# Side-chain changes in a minibinder against DNA polymerase III subunit chi

The target is the chi subunit of DNA polymerase III, the bacterial replicative polymerase, from Pseudomonadota. Its site spans helices and loops that present aromatic and aliphatic side chains alongside exposed backbone.

Target sequence: MTRVDFYHLQKQTLEQVLPKLLEKAYSTGKNIKIKVGNEMRVEFINSHLWTFDDTSFIPHGSKKDGFAELQPIWLSSDNDNPNHAALLFLVDGAAVSADDAGAYERIFNIFDGNLETAVEQSRGLWKEFKAAGMETYYWQQEENGRWIQKA

Starting binder, with 68 residues in four helices: MSELPANEAAIERRVRALEERVDVEALEEAVRRYRGEFGNREGYQRLAAEYGIEIVSIFLLMRALRRR

Structure prediction before any mutation:
């Protein structure tokens, strides 16, 4: 049974939130796929994960790095899953069909709550995934940065 | 008893082969030092070149060490 967590970005940017969520996901020991909705943003996010904290360990790669089957965390704009990831992150407007979503144990949909189109897309995914029998959870941040479940 | 998924078995074989050539505890210490001196990405790049292995191979060794 696939679980989907929807993270509503409001006060923080993807760049501020993603590394922390990735560290928690990575600590489970499972491989991760990050699907980015904009191909040009793939390399920006790849670079950001290298430089945001010189002491962090978030091993990752994209097509420019190669070795897709060996990467603990694989970034692409495609529907590929070459590292056999159990965990999927959808960022920057990325989406996946319910059929493809069912191959993952858990999905993290991180969307920009300040963009009407991103909110509409996420509502559509939420309805589609719930109709397919997935467990869906919805999170917003309080002013102190804590994530609170709203649904 | 279930079999390991195919990619996990291949990764385990690669890690074991690397461990025959690489002192993983020494590599872990070198990773920390090089990242401090050169920054995260460049630290890994320099160590990969020094050890004659790929950056992804360092990732696999560090991951395996942390699981023990």
């Amino acid at each position: 049974m696939t679980r989907v967590d929807f993270y509503h970005l409001q006060k923080q940017t993807l760049e501020q939130v993603l590394p922390k969520l990735l560290e928690k996901a990575y600590s489970t020991g499972k491989n991760i796929k990050i699907k980015v909705g904009n191909e040009m943003r793939v390399e920006f996010i790849n670079s950001h994960l290298w430089t945001f904290d010189d002491t962090s360990f978030i091993p990752h790669g994209s097509k420019k790095d190669g070795f897709a089957e060996l990467q603990p965390i694989w970034l692409s704009s495609d529907n590929d899953n070459p590292n056999h990831a159990a965990l999927l992150f959808l960022v920057d407007g990325a989406a996946v069909s319910a059929d493809d979503a069912g191959a993952y144990e858990r999905i993290f949909n991180i969307f920009d709550g300040n963009l009407e189109t991103a909110v509409e897309q996420s509502r559509g995914l939420w309805k589609e995934f719930k109709a397919a029998g997935m467990e869906t959870y919805y999170w917003q941040q309080e002013e102190n940065g804590r994530w609170i479940q709203k649904a | 008893m279930s079999e390991l998924p195919a990619n996990e078995a291949a990764i385990e074989r690669r890690v074991r082969a690397l461990e025959e050539r690489v002192d993983v505890e020494a590599l872990e210490e070198a990773v920390r030092r090089y990242r401090g001196e050169f920054g995260n990405r460049e630290g890994y790049q320099r160590l990969a070149a020094e050890y004659g292995i790929e950056i992804v191979s360092i990732f696999l060794l560090m991951r395996a060490l942390r699981r023990r």

All structures and outcomes here are computed predictions, and none has been tested experimentally. Each variant is made from the current lead and compared with it. Target residues are labelled as such, and all others belong to the binder.

## Helix 3 and the interface periphery

Variant 1 combines Glu19Ala, Glu25Asp and Tyr44Trp. Neither glutamate has a steady target contact, while Tyr44 in helix 3 rests against target Trp50. Predicted binding deteriorates sharply, and the binder cannot be placed reliably. The larger ring may crowd target Trp50, although the other changes could contribute.

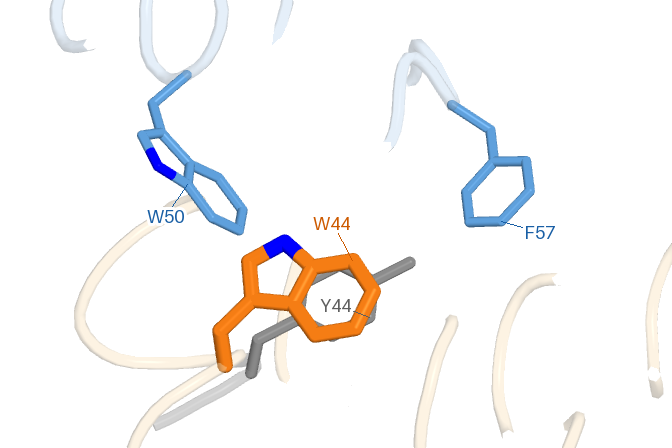
Tyr44Trp is overlaid on the lead's pose near target Trp50 and Phe57, with the old side chain gray, the new one orange and target residues blue. The close-ups each come from a single predicted structure, whose polar contacts are dashed; some don't hold up in repeat predictions, and the text doesn't count them.

Variant 2 carries Ser2Ala in the opening loop and Ala6Pro and Glu12Ala in helix 1, all at positions without steady contacts. The predicted result is an improvement, and this becomes the current lead. Pro6 meets target His84, Asn40 and Phe59 reach target Phe57, and Asn40 adds a hydrogen bond to the backbone of target Asp53, while some contacts elsewhere lapse. Proline near a helix start and alanine within it may stabilize the fold, but their effects are not separated.

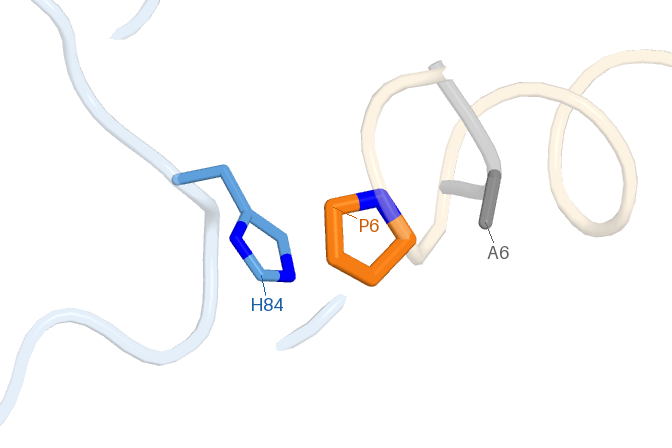
Ala6Pro is shown with target His84.

Variant 3 introduces Ile11Val, Asn40Ser and Arg41Lys. Ile11 in helix 1 grazes target Glu69 and Leu70. In helix 3, Asn40 and Arg41 lie against target Trp50, and Asn40 also touches target Phe57 and hydrogen-bonds to the backbone of target Trp50 and Asp53. Given these changes, binding is expected to diminish, so the lead stands. Val11 contacts target Leu70, and Ser40 and Lys41 still touch target Trp50, but both hydrogen bonds from position 40 disappear. Serine may be too short to replace the amide.

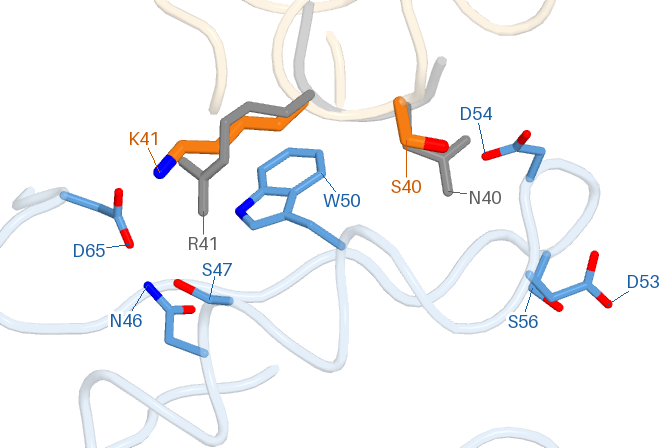
Asn40Ser and Arg41Lys are shown among target residues including Trp50, Asp53 and Asp65.

Variant 4 makes the single change Phe38Tyr, at a helix 2 position with no steady target contact. Predicted binding remains comparable, and the change is not kept. Tyr38 also stays clear of the target, so its hydroxyl probably has little to offer. The contact between Pro6 and target His84 lapses without evident cost.

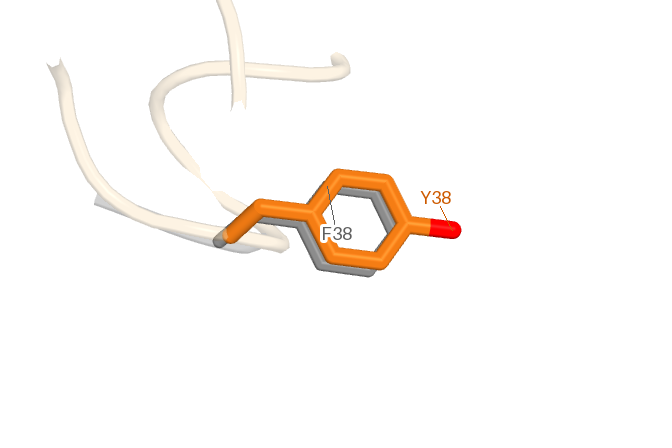
Phe38Tyr is shown, with no target residue near enough to draw.

## Helix 4 and the flanking contacts

Variant 5 carries Arg63Met alone. Arg63 in helix 4 lies against target Tyr26 and Gly29 and hydrogen-bonds to target Asn31 and the backbone of target Lys30. The prediction is a major setback, with no dependable pose, and Arg63 stays. Methionine offers a long nonpolar chain but no charge or side-chain hydrogen-bond donor, which suggests that the polar tip of arginine anchors this target loop.

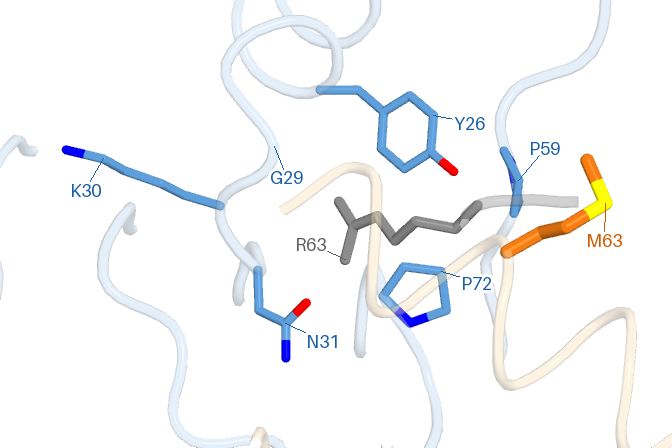
Arg63Met is overlaid on the lead's pose beside target Tyr26, Gly29, Lys30 and Asn31.

Variant 6 changes helix 4 through Val56Leu, Phe59Tyr and Arg66Glu. Val56 sits among target Phe67, Leu70 and Gln71, Phe59 meets target Trp50, Phe57 and Pro59, and Arg66 only brushes target Tyr26. The model expects greatly diminished binding, and the variant is dropped. No reliable complex emerges. Extra bulk at 56 or a hydroxyl at 59 may disturb close hydrophobic packing, though the charge reversal could also matter.

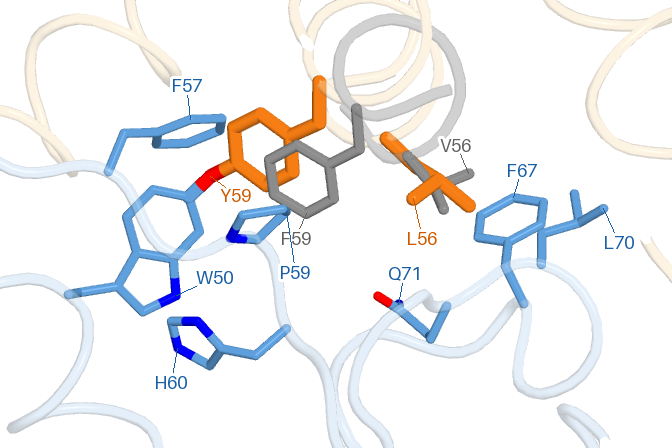
Phe59Tyr and Val56Leu are shown with target residues including Trp50, Phe57, Phe67 and Leu70.

Variant 7 introduces Asn7His in helix 1, where Asn7 touches target His84 and hydrogen-bonds to the backbone of target Glu69. Predicted binding improves, making this the current lead. His7 keeps the contact with target His84 but not the hydrogen bond, and Pro6 loses its contact. An imidazole ring may fit against the target histidine better than an amide does, although the contacts alone do not explain the gain.

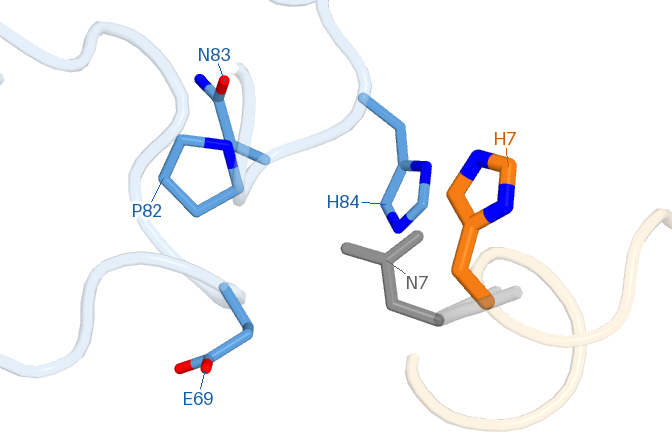
Asn7His is shown with target Glu69, Pro82, Asn83 and His84.

Variant 8 combines Arg14His, Tyr44Phe and Arg63Glu. Arg14 in helix 1 leans on target Leu70, Tyr44 on target Trp50 and Phe57, and Arg63 holds the target loop from Gly29 to Asn31. The computed outcome is a large setback with no trustworthy pose, and the lead is unchanged. Glutamate cannot donate the hydrogen bonds that arginine does, a plausible cause given Arg63Met, though the other two changes are not tested separately.

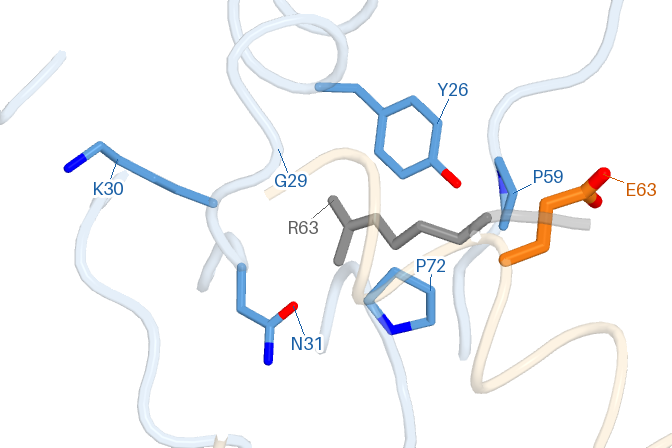
Arg63Glu is overlaid on the lead's pose near target Tyr26, Gly29, Lys30 and Asn31.

Variant 9 carries Arg35Lys, Glu54Trp and Val56His. Arg35 in helix 2 hydrogen-bonds to the backbone of target Ser56. Glu54, in the loop before helix 4, shares target Phe67 with Val56, which also meets target Leu70 and Gln71. Binding is expected to be much weaker, and the changes are discarded. With no reliable pose, one possible reading is that two bulky rings overfill the space around target Phe67.

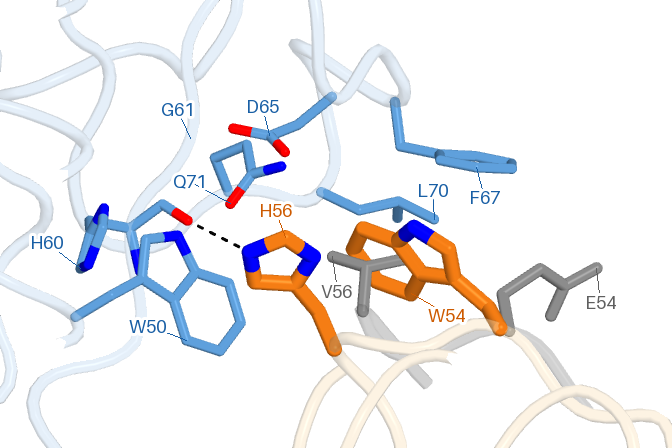
Val56His and Glu54Trp are shown with target residues including Phe67, Leu70 and Gln71.

Variant 10 introduces Arg35Asp, Arg66Asn and Arg67Asp. Arg35 and Arg67 hydrogen-bond to the backbone of target Ser56 and Gly29, respectively, while Arg66 grazes target Tyr26. Predicted binding deteriorates severely, leaving the placement uncertain and the lead as it was. Aspartate is short and cannot donate to backbone carbonyls, and at position 35 it may also be repelled by nearby target Asp54.

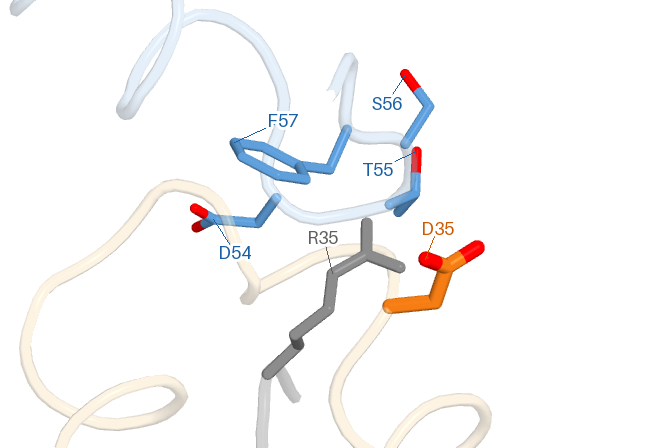
Arg35Asp is overlaid on the lead's pose beside target Asp54, Thr55, Ser56 and Phe57.

## Helix 1 and the aromatic surface

Variant 11 makes the single change Ala17Glu, at a helix 1 position without steady target contact. The result is a large predicted setback, so alanine stays. No dependable pose is found, and direct contacts do not explain the loss. A larger, charged side chain may disrupt packing between the binder's own helices.

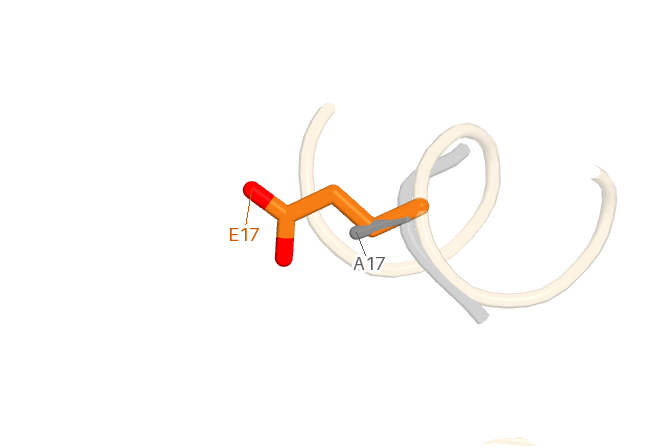
Ala17Glu is overlaid on the lead's pose, with no target residue near enough to draw.

Variant 12 combines His7Tyr, Arg41Glu and Phe59Met. His7 touches target His84, Arg41 contacts target Trp50 and forms a salt bridge with target Asp65, and Phe59 nestles among target Trp50, Phe57, Pro59 and Pro72. The model expects far weaker binding and cannot settle on a pose, so the lead holds. Glu41 would put like charges in place of the salt bridge, and flexible methionine may fill the pocket less well than a ring.

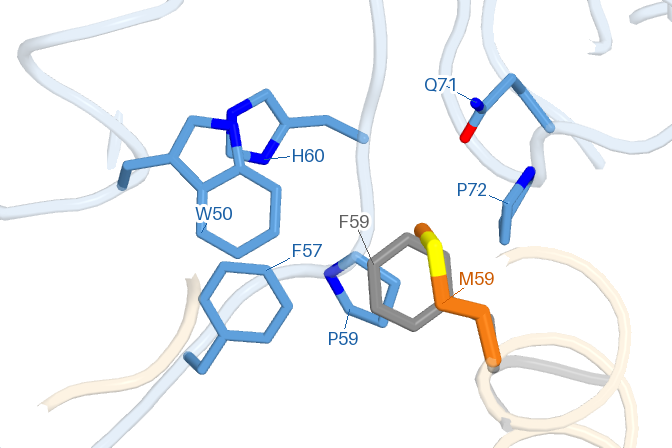
Phe59Met is overlaid on the lead's pose among target Trp50, Phe57, Pro59 and Pro72.

Variant 13 carries only Glu54Val, replacing the loop residue that lies against target Phe67. Predicted binding deteriorates greatly, with no reliable placement, and Glu54 is retained. An aromatic neighbor does not guarantee that a hydrophobic replacement helps. Short, branched valine may lack the reach of glutamate or strain the loop.

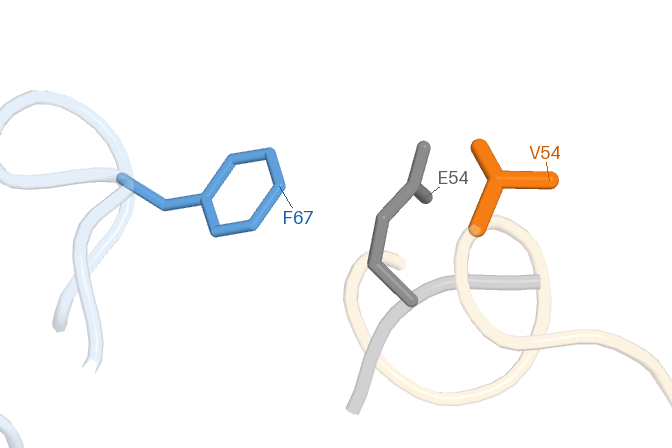
Glu54Val is overlaid on the lead's pose next to target Phe67.

## The rim and the region around target Leu70

Variant 14 introduces Glu3Gly in the opening loop, Gly36Arg in helix 2 and Arg66Ala in helix 4. Of the old residues, only Arg66 reaches the target, lightly, at target Tyr26. The predicted result is an improvement, and all three changes pass into the current lead. None of the new residues makes a steady contact, and Asn40 loses its hydrogen bond to target Asp53, so the interface offers no clear explanation. Replacing a helical glycine and adding a helix-favoring alanine may stabilize the binder.

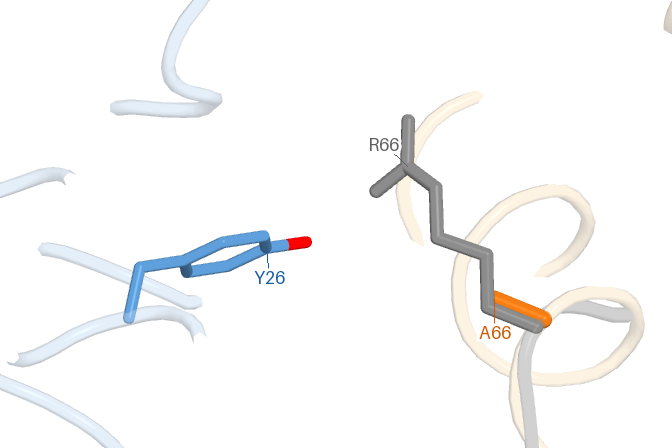
Arg66Ala is shown with target Tyr26.

Variant 15 combines Ala10Met in helix 1, Val22Ile in the following loop and Glu28Asp in helix 2, none at a position with steady contacts. Expected binding is essentially unaltered, and the lead stays. Met10 reaches target Leu70, His7 adds target Asn83, and Arg35 hydrogen-bonds to the backbone of target Asp54 and Ser56. However, Arg35, Asn40 and Tyr44 all leave target Phe57, so gains and losses may cancel.

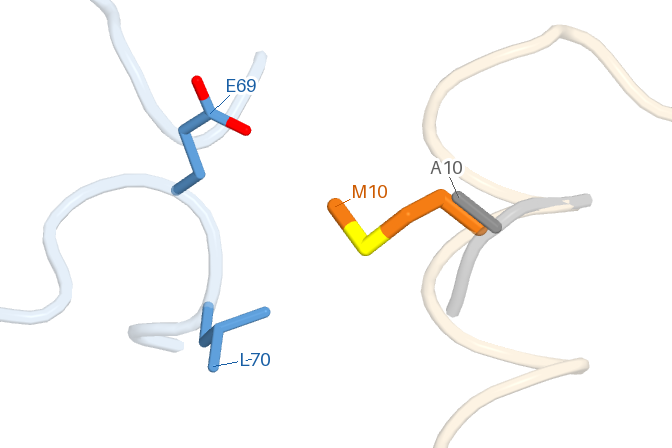
Ala10Met is shown with target Glu69 and Leu70.

Variant 16 carries His7Asp, Glu42Asp and Phe59Tyr. His7 rests on target His84, Glu42 in helix 3 has no steady partner, and Phe59 occupies the pocket beside target Trp50 and Phe57. Modelled binding deteriorates sharply, no reliable pose results, and the variant is set aside. Both variants containing Tyr59 fare badly, which is consistent with a cost for burying its hydroxyl, although neither isolates it.

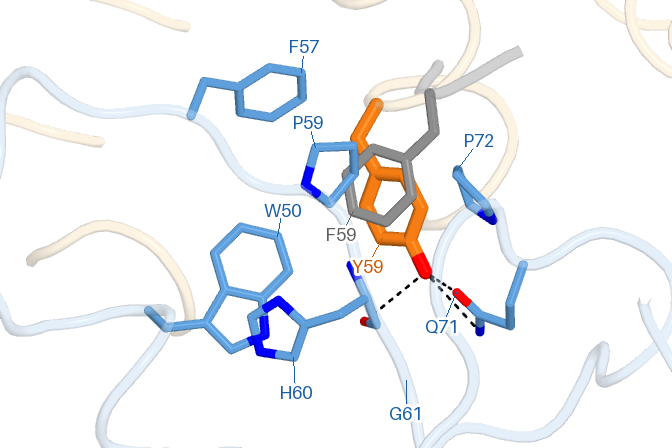
Phe59Tyr is shown with target residues including Trp50, Phe57, Pro59 and Pro72.

Variant 17 introduces Ile11Leu, Arg14Glu and Leu60Lys. Ile11 and Arg14 press against target Leu70, which Leu60 in helix 4 just reaches. The computed outcome is a major setback, and the lead is kept. The binder adopts a different pose, with Leu11 and Glu14 off the target and Lys60 against target Trp50. The altered charges may make packing around target Leu70 unfavorable or disturb the helical bundle.

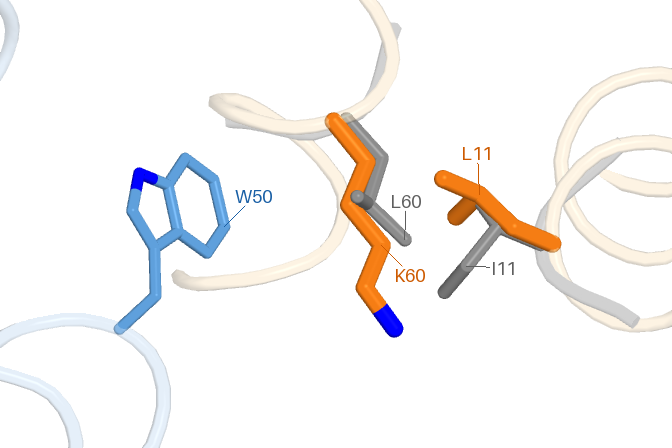
Leu60Lys and Ile11Leu are shown with target Trp50, with the earlier binder overlaid on the variant's pose.

Variant 18 makes the change Ser57Asp, at a helix 4 position with no steady target contact. The model expects roughly unaltered binding, and the change is not adopted. Asp57 likewise finds no partner, and the contact between Ile11 and target Leu70 lapses. The charge is probably tolerated because it lies away from the interface.

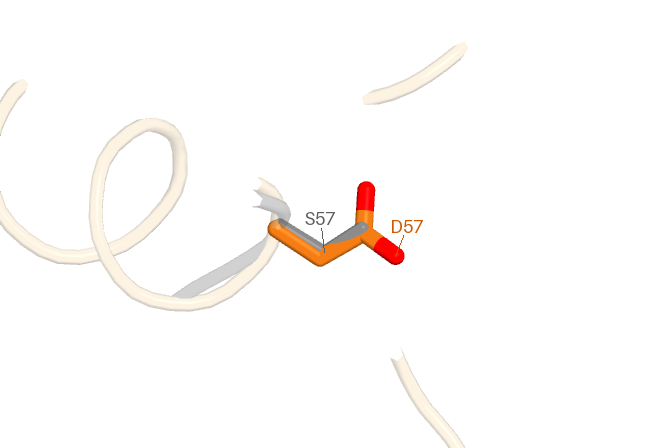
Ser57Asp is shown, with no target residue near enough to draw.

## The interface as a whole

The best design is variant 14, which carries Ser2Ala, Glu3Gly, Ala6Pro, Asn7His, Glu12Ala, Gly36Arg and Arg66Ala. It is predicted to bind far better than the starting design, and its interface is modelled with confidence.

Final sequence: MAGLPPHEAAIARRVRALEERVDVEALEEAVRRYRREFGNREGYQRLAAEYGIEIVSIFLLMRALARR

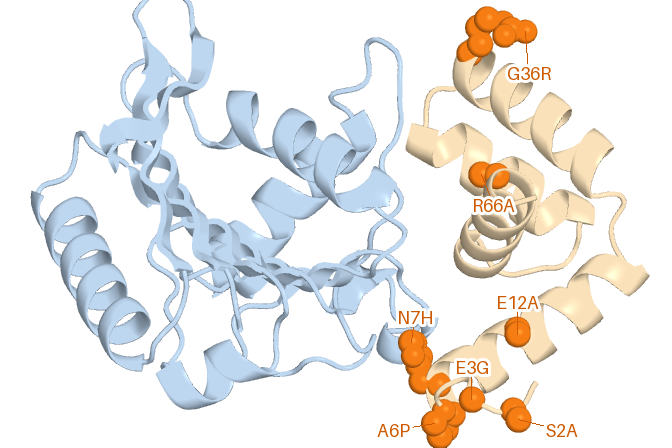
The final complex is shown with the target pale blue, the binder pale orange and the side chains that differ from the start as orange spheres.

The predictions favor a closely fitted nonpolar center, with Phe59 among target Trp50, Phe57, Pro59 and Pro72, and compact Val56 against target Phe67, Leu70 and Gln71. Asn40, Arg41 and Tyr44 cover target Trp50, with the Asn40 amide bonding to its backbone. Ile11 and Arg14 cover target Leu70, while Arg35 and Arg67 reach flanking target loops. These positions are changed only in combination, so their individual requirements remain inferences.

Single changes give firmer support to a long hydrogen-bond donor, arginine, at 63, to histidine over asparagine at 7, to glutamate over valine at 54, and to alanine over glutamate at 17. The predictions disfavor variants that add bulk or polarity at 56 and 59 or replace interface arginines with acidic residues. They favor preserving the center while adjusting the rim and positions that may stabilize the binder's helices.